# Designing a minibinder against a Brachyspira methyltransferase domain

The target was a methyltransferase domain-containing protein from Brachyspira, possibly a single domain of the full protein.

Target sequence: MFDVFTSFETIEHVNDEDTQMKEVKRVLKKGGLYILSTPNNWGLTEFHVKDYDYFSIKELVSKYFKIQKIYNQNSETANTKRQIIETTESNYKEAECFIIVAIKE

The site centred on a target strand running from D3 to F8, with neighbouring strands and loops on either side. The binder, a 94-residue miniprotein, paired its C-terminal strand with this one and laid its first helix against target F8, Y71, R82 and I84.

Starting binder: QTFFERNPDKFVEIHYRFAQLLDDPDFKKELAGKNNDEIAKRLKEAYKEIAKEVIGTDDLDVQVDESVLDLFKEYLKNGPGISPSPPVPFFVRL

Here is the predicted structure of the unmutated complex.
Amino acid sequence: MFDVFTSFETIEHVNDEDTQMKEVKRVLKKGGLYILSTPNNWGLTEFHVKDYDYFSIKELVSKYFKIQKIYNQNSETANTKRQIIETTESNYKEAECFIIVAIKE
Amino acid sequence: QTFFERNPDKFVEIHYRFAQLLDDPDFKKELAGKNNDEIAKRLKEAYKEIAKEVIGTDDLDVQVDESVLDLFKEYLKNGPGISPSPPVPFFVRL
């Protein structure tokens, strides 16, 4: 059993996201953290089988965990300063990616 | 209340620094010639180095989810066409 599971840019590649969420929940300790990221409205590709936005990723995660905080993450290019700011109802459209901090109750 | 429950922002920072490292062309080049076992080992080492900088300790049990390493290797070849950030999951235990 684990204290933290971190998952960068993986959920959009998973065909059965509900099974994935159940497995993450099963392996985490009570009070454990699930920290994940996913692109905002990236679109479906050869590799991206799901396309999440602010509302759909929140809906998925909240079925299984208590969301503690969400951040917008913008730009990851080598010469561009990356900004991580808390997501709000007024800024969620600006995110390149969301980072979600969730807890197993 | 555990260290993780008090300090979730620290793990967001580790995530951010790790994502930056994985977008560094020199680091990508280092990984490109490695097999899955070598990649998993190197990713675990990098995570622990960043953790030492961010939370002051590398005394962590870190495991890479090997089920995604083929996708990660595709990311190394094709870059942003796969995802805006590298797909790397970690399991962590203190």

Nothing was measured: all structures and effects on binding were predicted by a model. Each trial mutated the best binder so far, called the incumbent, and was judged against it.

## The paired strand and the first helix

Trial 1 made P89M in the binder's pairing strand, where proline had rested on target F5 and S7. This was predicted to boost binding greatly, and the variant became the incumbent. Methionine kept both contacts and reached target T10. Proline lacks a backbone NH and fits strands poorly, so its removal may have mattered more than the added reach.

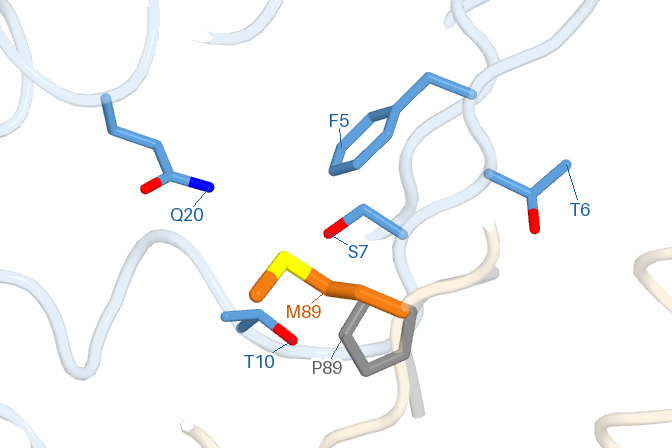
Binder mutation P89M, with the old side chain gray, the new one orange, and target F5, T6, S7, T10 and Q20 blue. These views use one predicted model apiece and draw its polar contacts as dashes; the text goes by what most predictions agree on, which may be fewer bonds.

Trial 2 tested H15F in the first helix. The histidine had nestled among target F8, I35, L36, S37 and I99, hydrogen-bonding to S37. Predicted binding was essentially unchanged, and the incumbent stayed. Phenylalanine gave up the hydrogen bond but also touched target T6 and S7, so broader packing probably offset the loss.

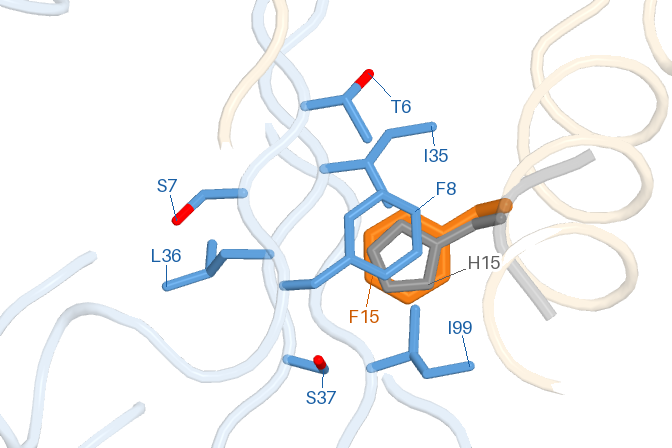
H15F among target T6, S7, F8, I35, L36, S37 and I99.

Trial 3 combined Y47V, F90Y and R93F. Binder Y47 had grazed target T6, F90 had paired with T6 and touched F8, and R93 had lain against M1 and F2. The result was a large predicted loss, and the set was discarded. V47 made no lasting contact, while Y90 and F93 kept their partners. Binder H15 lost target L36 and S37, suggesting a disturbed helix, though no single mutation could be blamed.

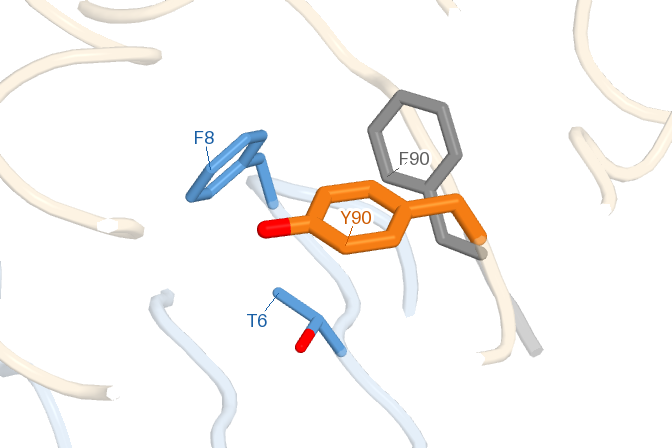
F90Y beside target T6 and F8.

Trial 4 introduced F11Y, A19I and Y47R. Binder F11 had touched target V4 and L33, A19 had met F8 and R82, and Y47 had brushed T6. The trio was expected to hurt and was dropped. Y11 traded target V4 for I35, I19 lost R82, and R47 found no stable partner. Binder Q20 also left target R82, so extra bulk may have unsettled that end of the helix.

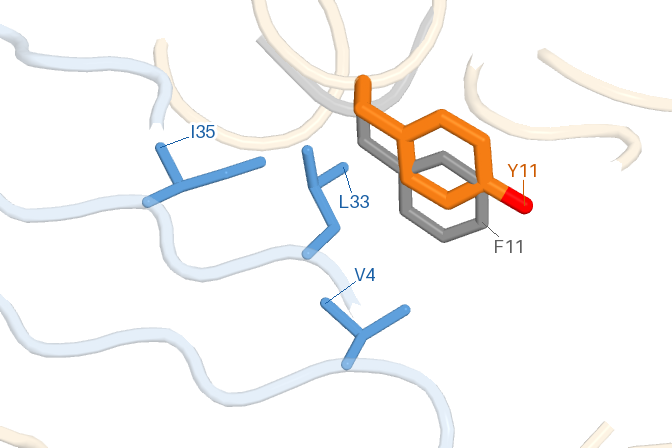
F11Y near target V4, L33 and I35.

Trial 5 paired F18Y with F91L. Binder F18 had leaned on target F8, and F91 on F2, F5 and V27. These mutations were predicted to be harmless but brought no advance, so the incumbent remained. Y18 still met target F8, and L91 held F2 and F5 without V27. Position 91 apparently did not need an aromatic ring.

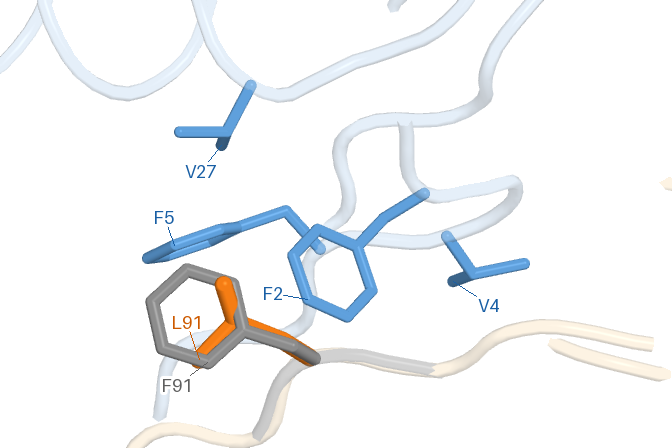
F91L against target F2, V4, F5 and V27.

Trial 6 made E5A, F90L and F91M. Binder E5 had no regular partner, F90 had paired with target T6 and touched F8, and F91 had covered F2, F5 and V27. This variant was predicted to bind better and became the incumbent. A5 remained free, L90 kept the backbone bond and now leaned on target T6, and M91 retained F2 and F5. Flexible aliphatic side chains may have let the strands settle together, but the credit belonged to the set.

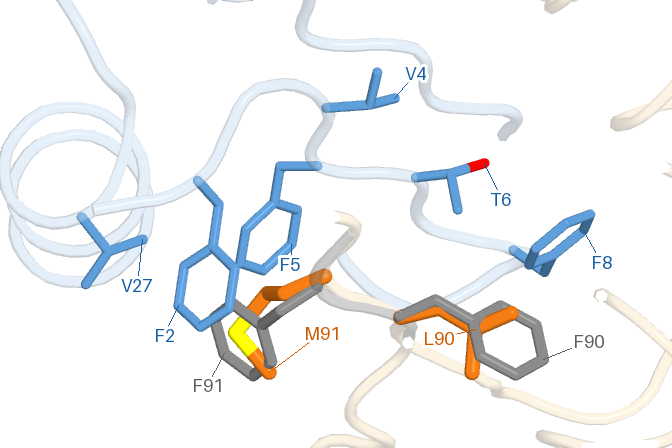
F90L and F91M along target F2, V4, F5, T6, F8 and V27.

## Around target F8 and the start of its strand

Trial 7 changed only binder F18, which had touched target F8, making F18W. The mutation was predicted to diminish binding and was rejected. Tryptophan had no persistent target contact, and binder H15 lost L36, I99 and its hydrogen bond to S37. Since tyrosine had been tolerated, the larger double ring was probably too bulky here.

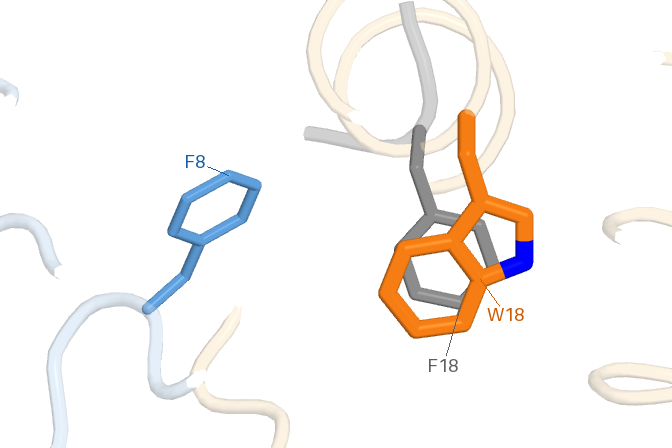
F18W near target F8.

Trial 8 tried F4Y, A5E and P84T. Binder F4 had contacted target D3, V4 and G32, A5 had been free, and P84 had rested on P39 and W42. No appreciable change in binding was predicted, and none was kept. Y4 exchanged target V4 for G31, and E5 stayed free. T84 lost target P39, kept W42, reached C97 and hydrogen-bonded to E9. These loop exchanges seemed to balance out.

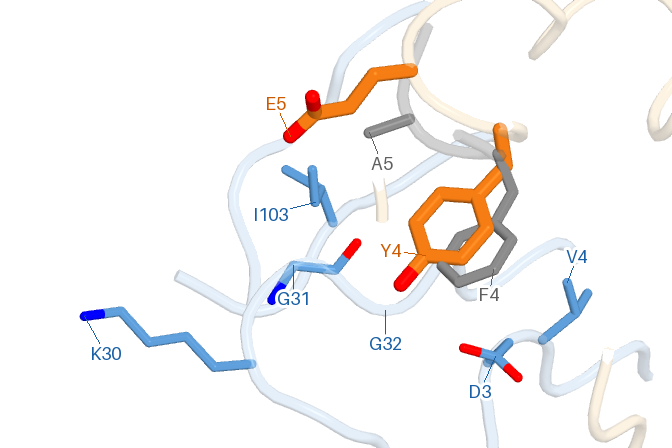
F4Y and A5E near target D3, V4, K30, G31, G32 and I103.

Trial 9 combined D9V, V88W and V92I. Binder D9 had hydrogen-bonded to target Y71, while V88 had paired with F8, and V92 with D3 and V4. The variant was predicted to bind far worse and was abandoned. Both strand positions kept their backbone bonds, but V9 merely grazed target Y71, and binder H15 lost I35. The missing polar bond, crowding by the larger strand residues, or both could have been responsible.

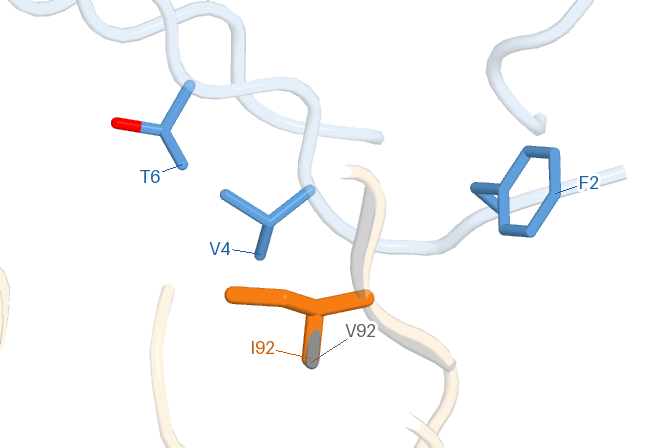
V92I beside target F2, V4 and T6.

## Along the first helix toward target R82

Trial 10 introduced V12L, F18Y and Q20M at binder positions that had touched target Y71, F8 and R82, respectively. The predicted effect was neutral, leaving the incumbent in place. L12 additionally reached target I84 and I99, and Y18 kept F8. M20, however, only skimmed target Q73, and binder D23 lost its salt bridge to R82. Better hydrophobic packing may have been cancelled by poorer polar contact.

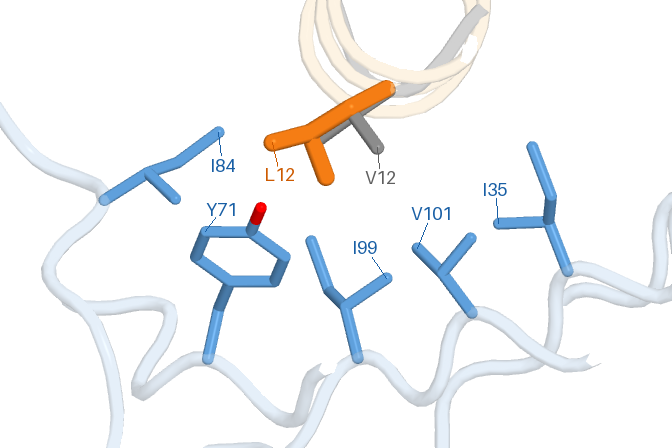
V12L among target I35, Y71, I84, I99 and V101.

Trial 11 made H15L and Y16L. Binder H15 had hydrogen-bonded to target T6 and S37 and touched F8, I35, L36 and I99, while Y16 had met I84. The pair was predicted to be harmful and was not retained. L16 kept target I84, but L15 touched only T6 and F8, and binder F18 and L22 both lost F8. Leucine probably filled the pocket less well than a flat ring, although its effect was not isolated.

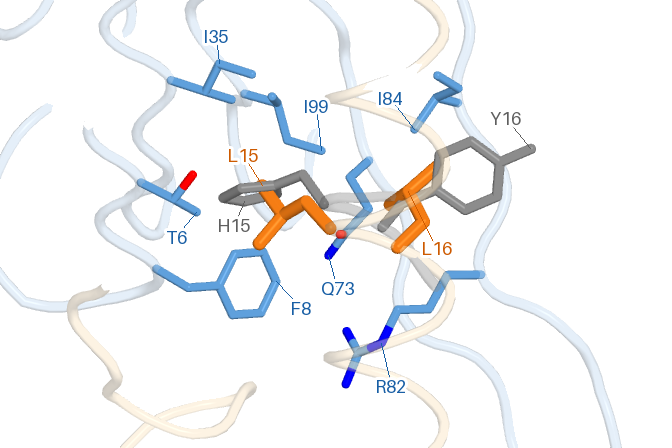
H15L and Y16L with target T6, F8, I35, Q73, R82, I84 and I99.

Trial 12 tested Q20E, M89G and L94E. Binder Q20 had touched target R82, M89 had spanned F5, S7 and T10, and L94 had bonded to D3 through its backbone. Binding was expected to stay about level, and the incumbent stood. E20 contacted target T80 to R82 and hydrogen-bonded to the R82 backbone, while E94 kept its bond. G89 only brushed target T6 and S7. Unless E20 masked a cost, this suggested that the earlier gain at 89 came mainly from removing proline.

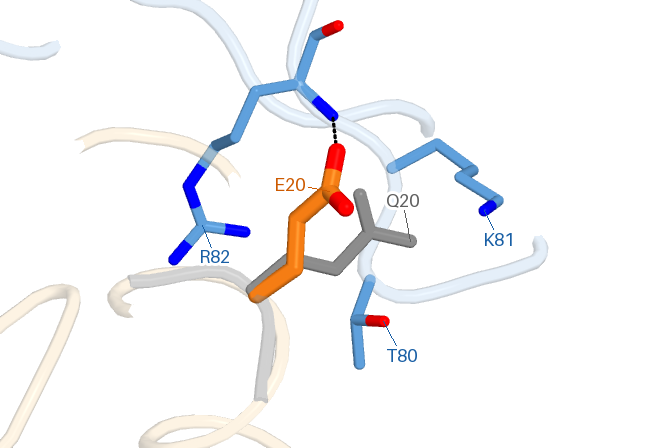
Q20E beside target T80, K81 and R82.

Trial 13 returned to H15F, now with the histidine bonded to both target T6 and S37 and surrounded by F8, I35, L36 and I99. The swap was predicted neither to help nor to hurt, and histidine stayed. Phenylalanine touched all these residues plus target S7, again seeming to replace polar bonds with packing of similar worth.

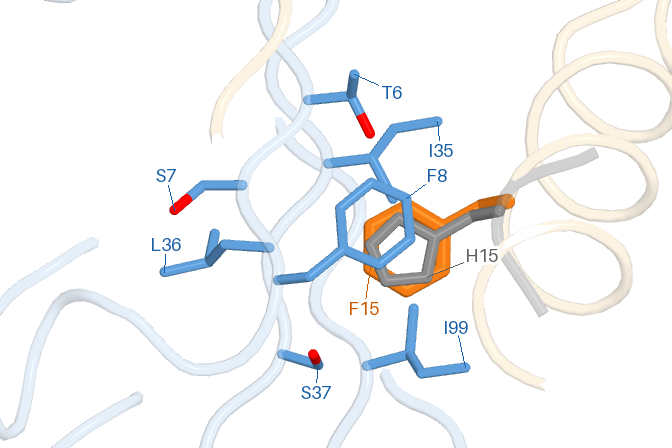
H15F against target T6, S7, F8, I35, L36, S37 and I99.

Trial 14 paired Q20D with L71I. Binder Q20 had lain on target R82, and L71 on H13 and F47. There was no clear predicted gain or loss, so neither was adopted. I71 kept both partners, while D20 touched target K81 and formed a salt bridge and a hydrogen bond with R82. Exposed charge pairs often yield little because they compete with water, which may have applied here.

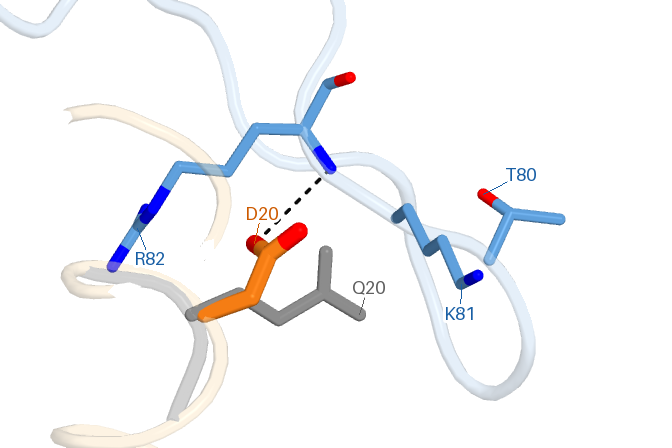
Q20D beside target T80, K81 and R82.

## The N-terminal loop, the helix pocket and the strand

Trial 15 made F4A and Y16V. Binder F4 had touched target D3, V4 and G32, and Y16 had rested on I84. Together they were predicted to boost binding, and the variant became the incumbent. A4 touched target L33 instead, V16 kept I84, and binder V88 gained a backbone hydrogen bond to T10. That bond had also appeared in neutral variants, so the contacts did not readily explain the gain or show which mutation supplied it.

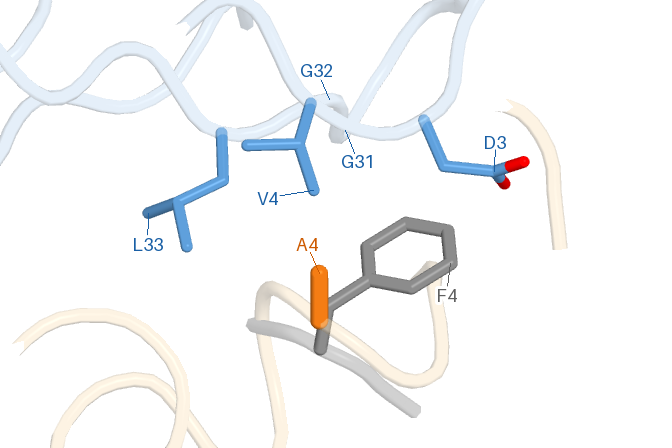
F4A near target D3, V4, G31, G32 and L33.

Trial 16 altered the binder strand with V88E, L90V and M91E. V88 had bonded to target F8 and T10, L90 had paired with T6, and M91 had lain on F2 and F5. A predicted loss followed, and the set was rejected. All those contacts survived, but binder L71 lost target F47, and V92 no longer packed against V4. Placing charged glutamates against target phenylalanines was a plausible cause, though not separately tested.

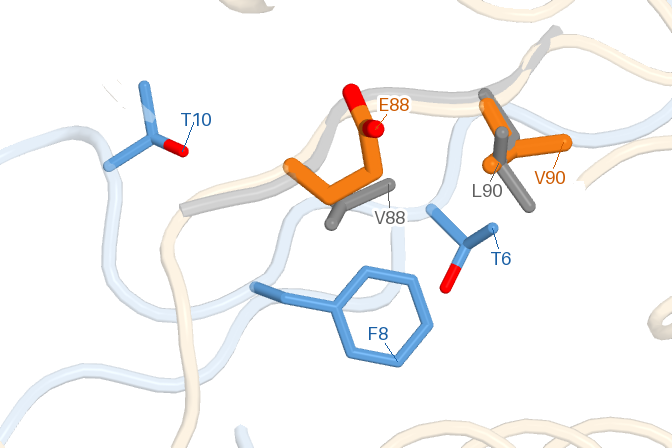
V88E and L90V along target T6, F8 and T10.

Trial 17 applied H15F to this incumbent, whose histidine bonded to target T6 and S37 and touched F8, I35 and I99. Predicted binding hardly moved, and the mutation was left out. Phenylalanine lost target T6 but added S7 and L36, and kept the other partners. The pocket appeared to accept either ring.

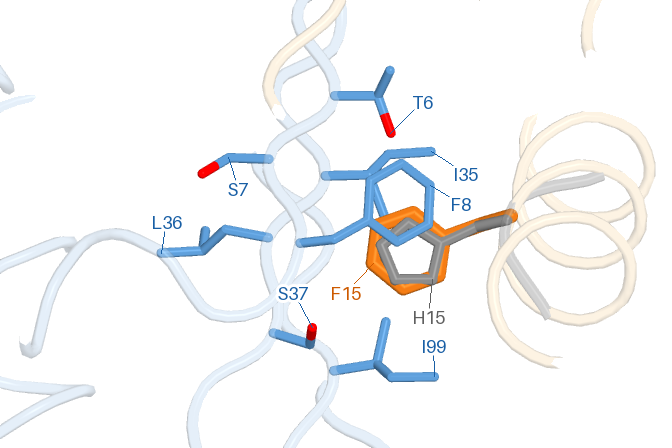
H15F surrounded by target T6, S7, F8, I35, L36, S37 and I99.

Trial 18 combined M89L and L94V. Binder M89 had touched target F5, S7 and T10, and L94 had contacted D3, including through a backbone hydrogen bond. The pair was predicted to be harmless, without improving on the incumbent. Both replacements kept those contacts, suggesting that neither position demanded one exact side chain.

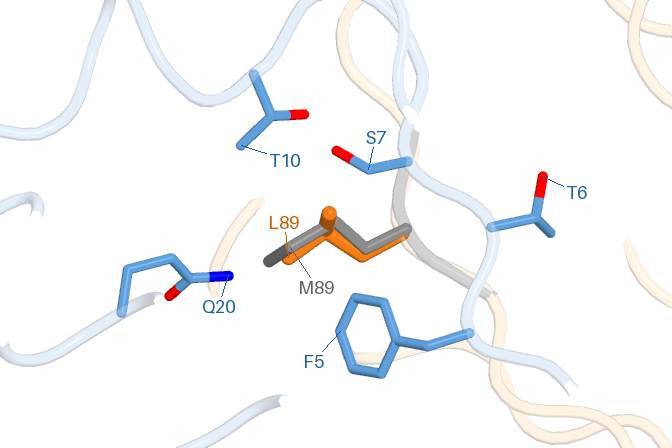
M89L near target F5, T6, S7, T10 and Q20.

## What this target wants

The best design came from trial 15 and carried F4A, E5A, Y16V, P89M, F90L and F91M. It was predicted to bind far better than the starting binder, with a confidently modelled interface.

Final binder: QTFAARNPDKFVEIHVRFAQLLDDPDFKKELAGKNNDEIAKRLKEAYKEIAKEVIGTDDLDVQVDESVLDLFKEYLKNGPGISPSPPVMLMVRL

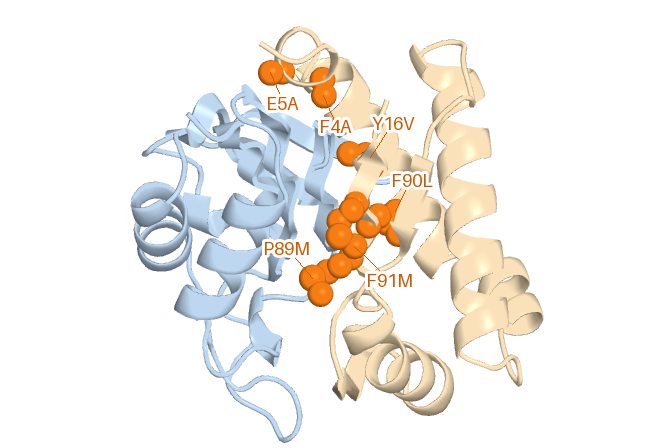
The final complex, with the target pale blue, the binder pale orange, and side chains that differ from the start as orange spheres.

The predictions favored a binder strand at positions 88 to 94, paired with the target's D3 to F8 stretch. Removing proline at 89 was the clearest single gain, with methionine or leucine serving there. The preferred strand had valines at 88 and 92 and aliphatic side chains at 90 and 91. Combinations that enlarged the valines, or put glutamates at 88 and 91, fared worse.

On the first helix, the predictions favored histidine or phenylalanine at binder position 15, between target F8, I35, S37 and I99. Position 18 accepted phenylalanine or tyrosine beside target F8, but not tryptophan. Small residues sufficed at 4 and 16, and polar ones at 20 and 23 suited target R82, although added charge at 20 brought no evident benefit. Binder D9, F11, A19 and Y47 changed only in sets predicted to hurt, making them prudent to keep, along with the contacts of L71, I82 and P84 around target F47 and W42.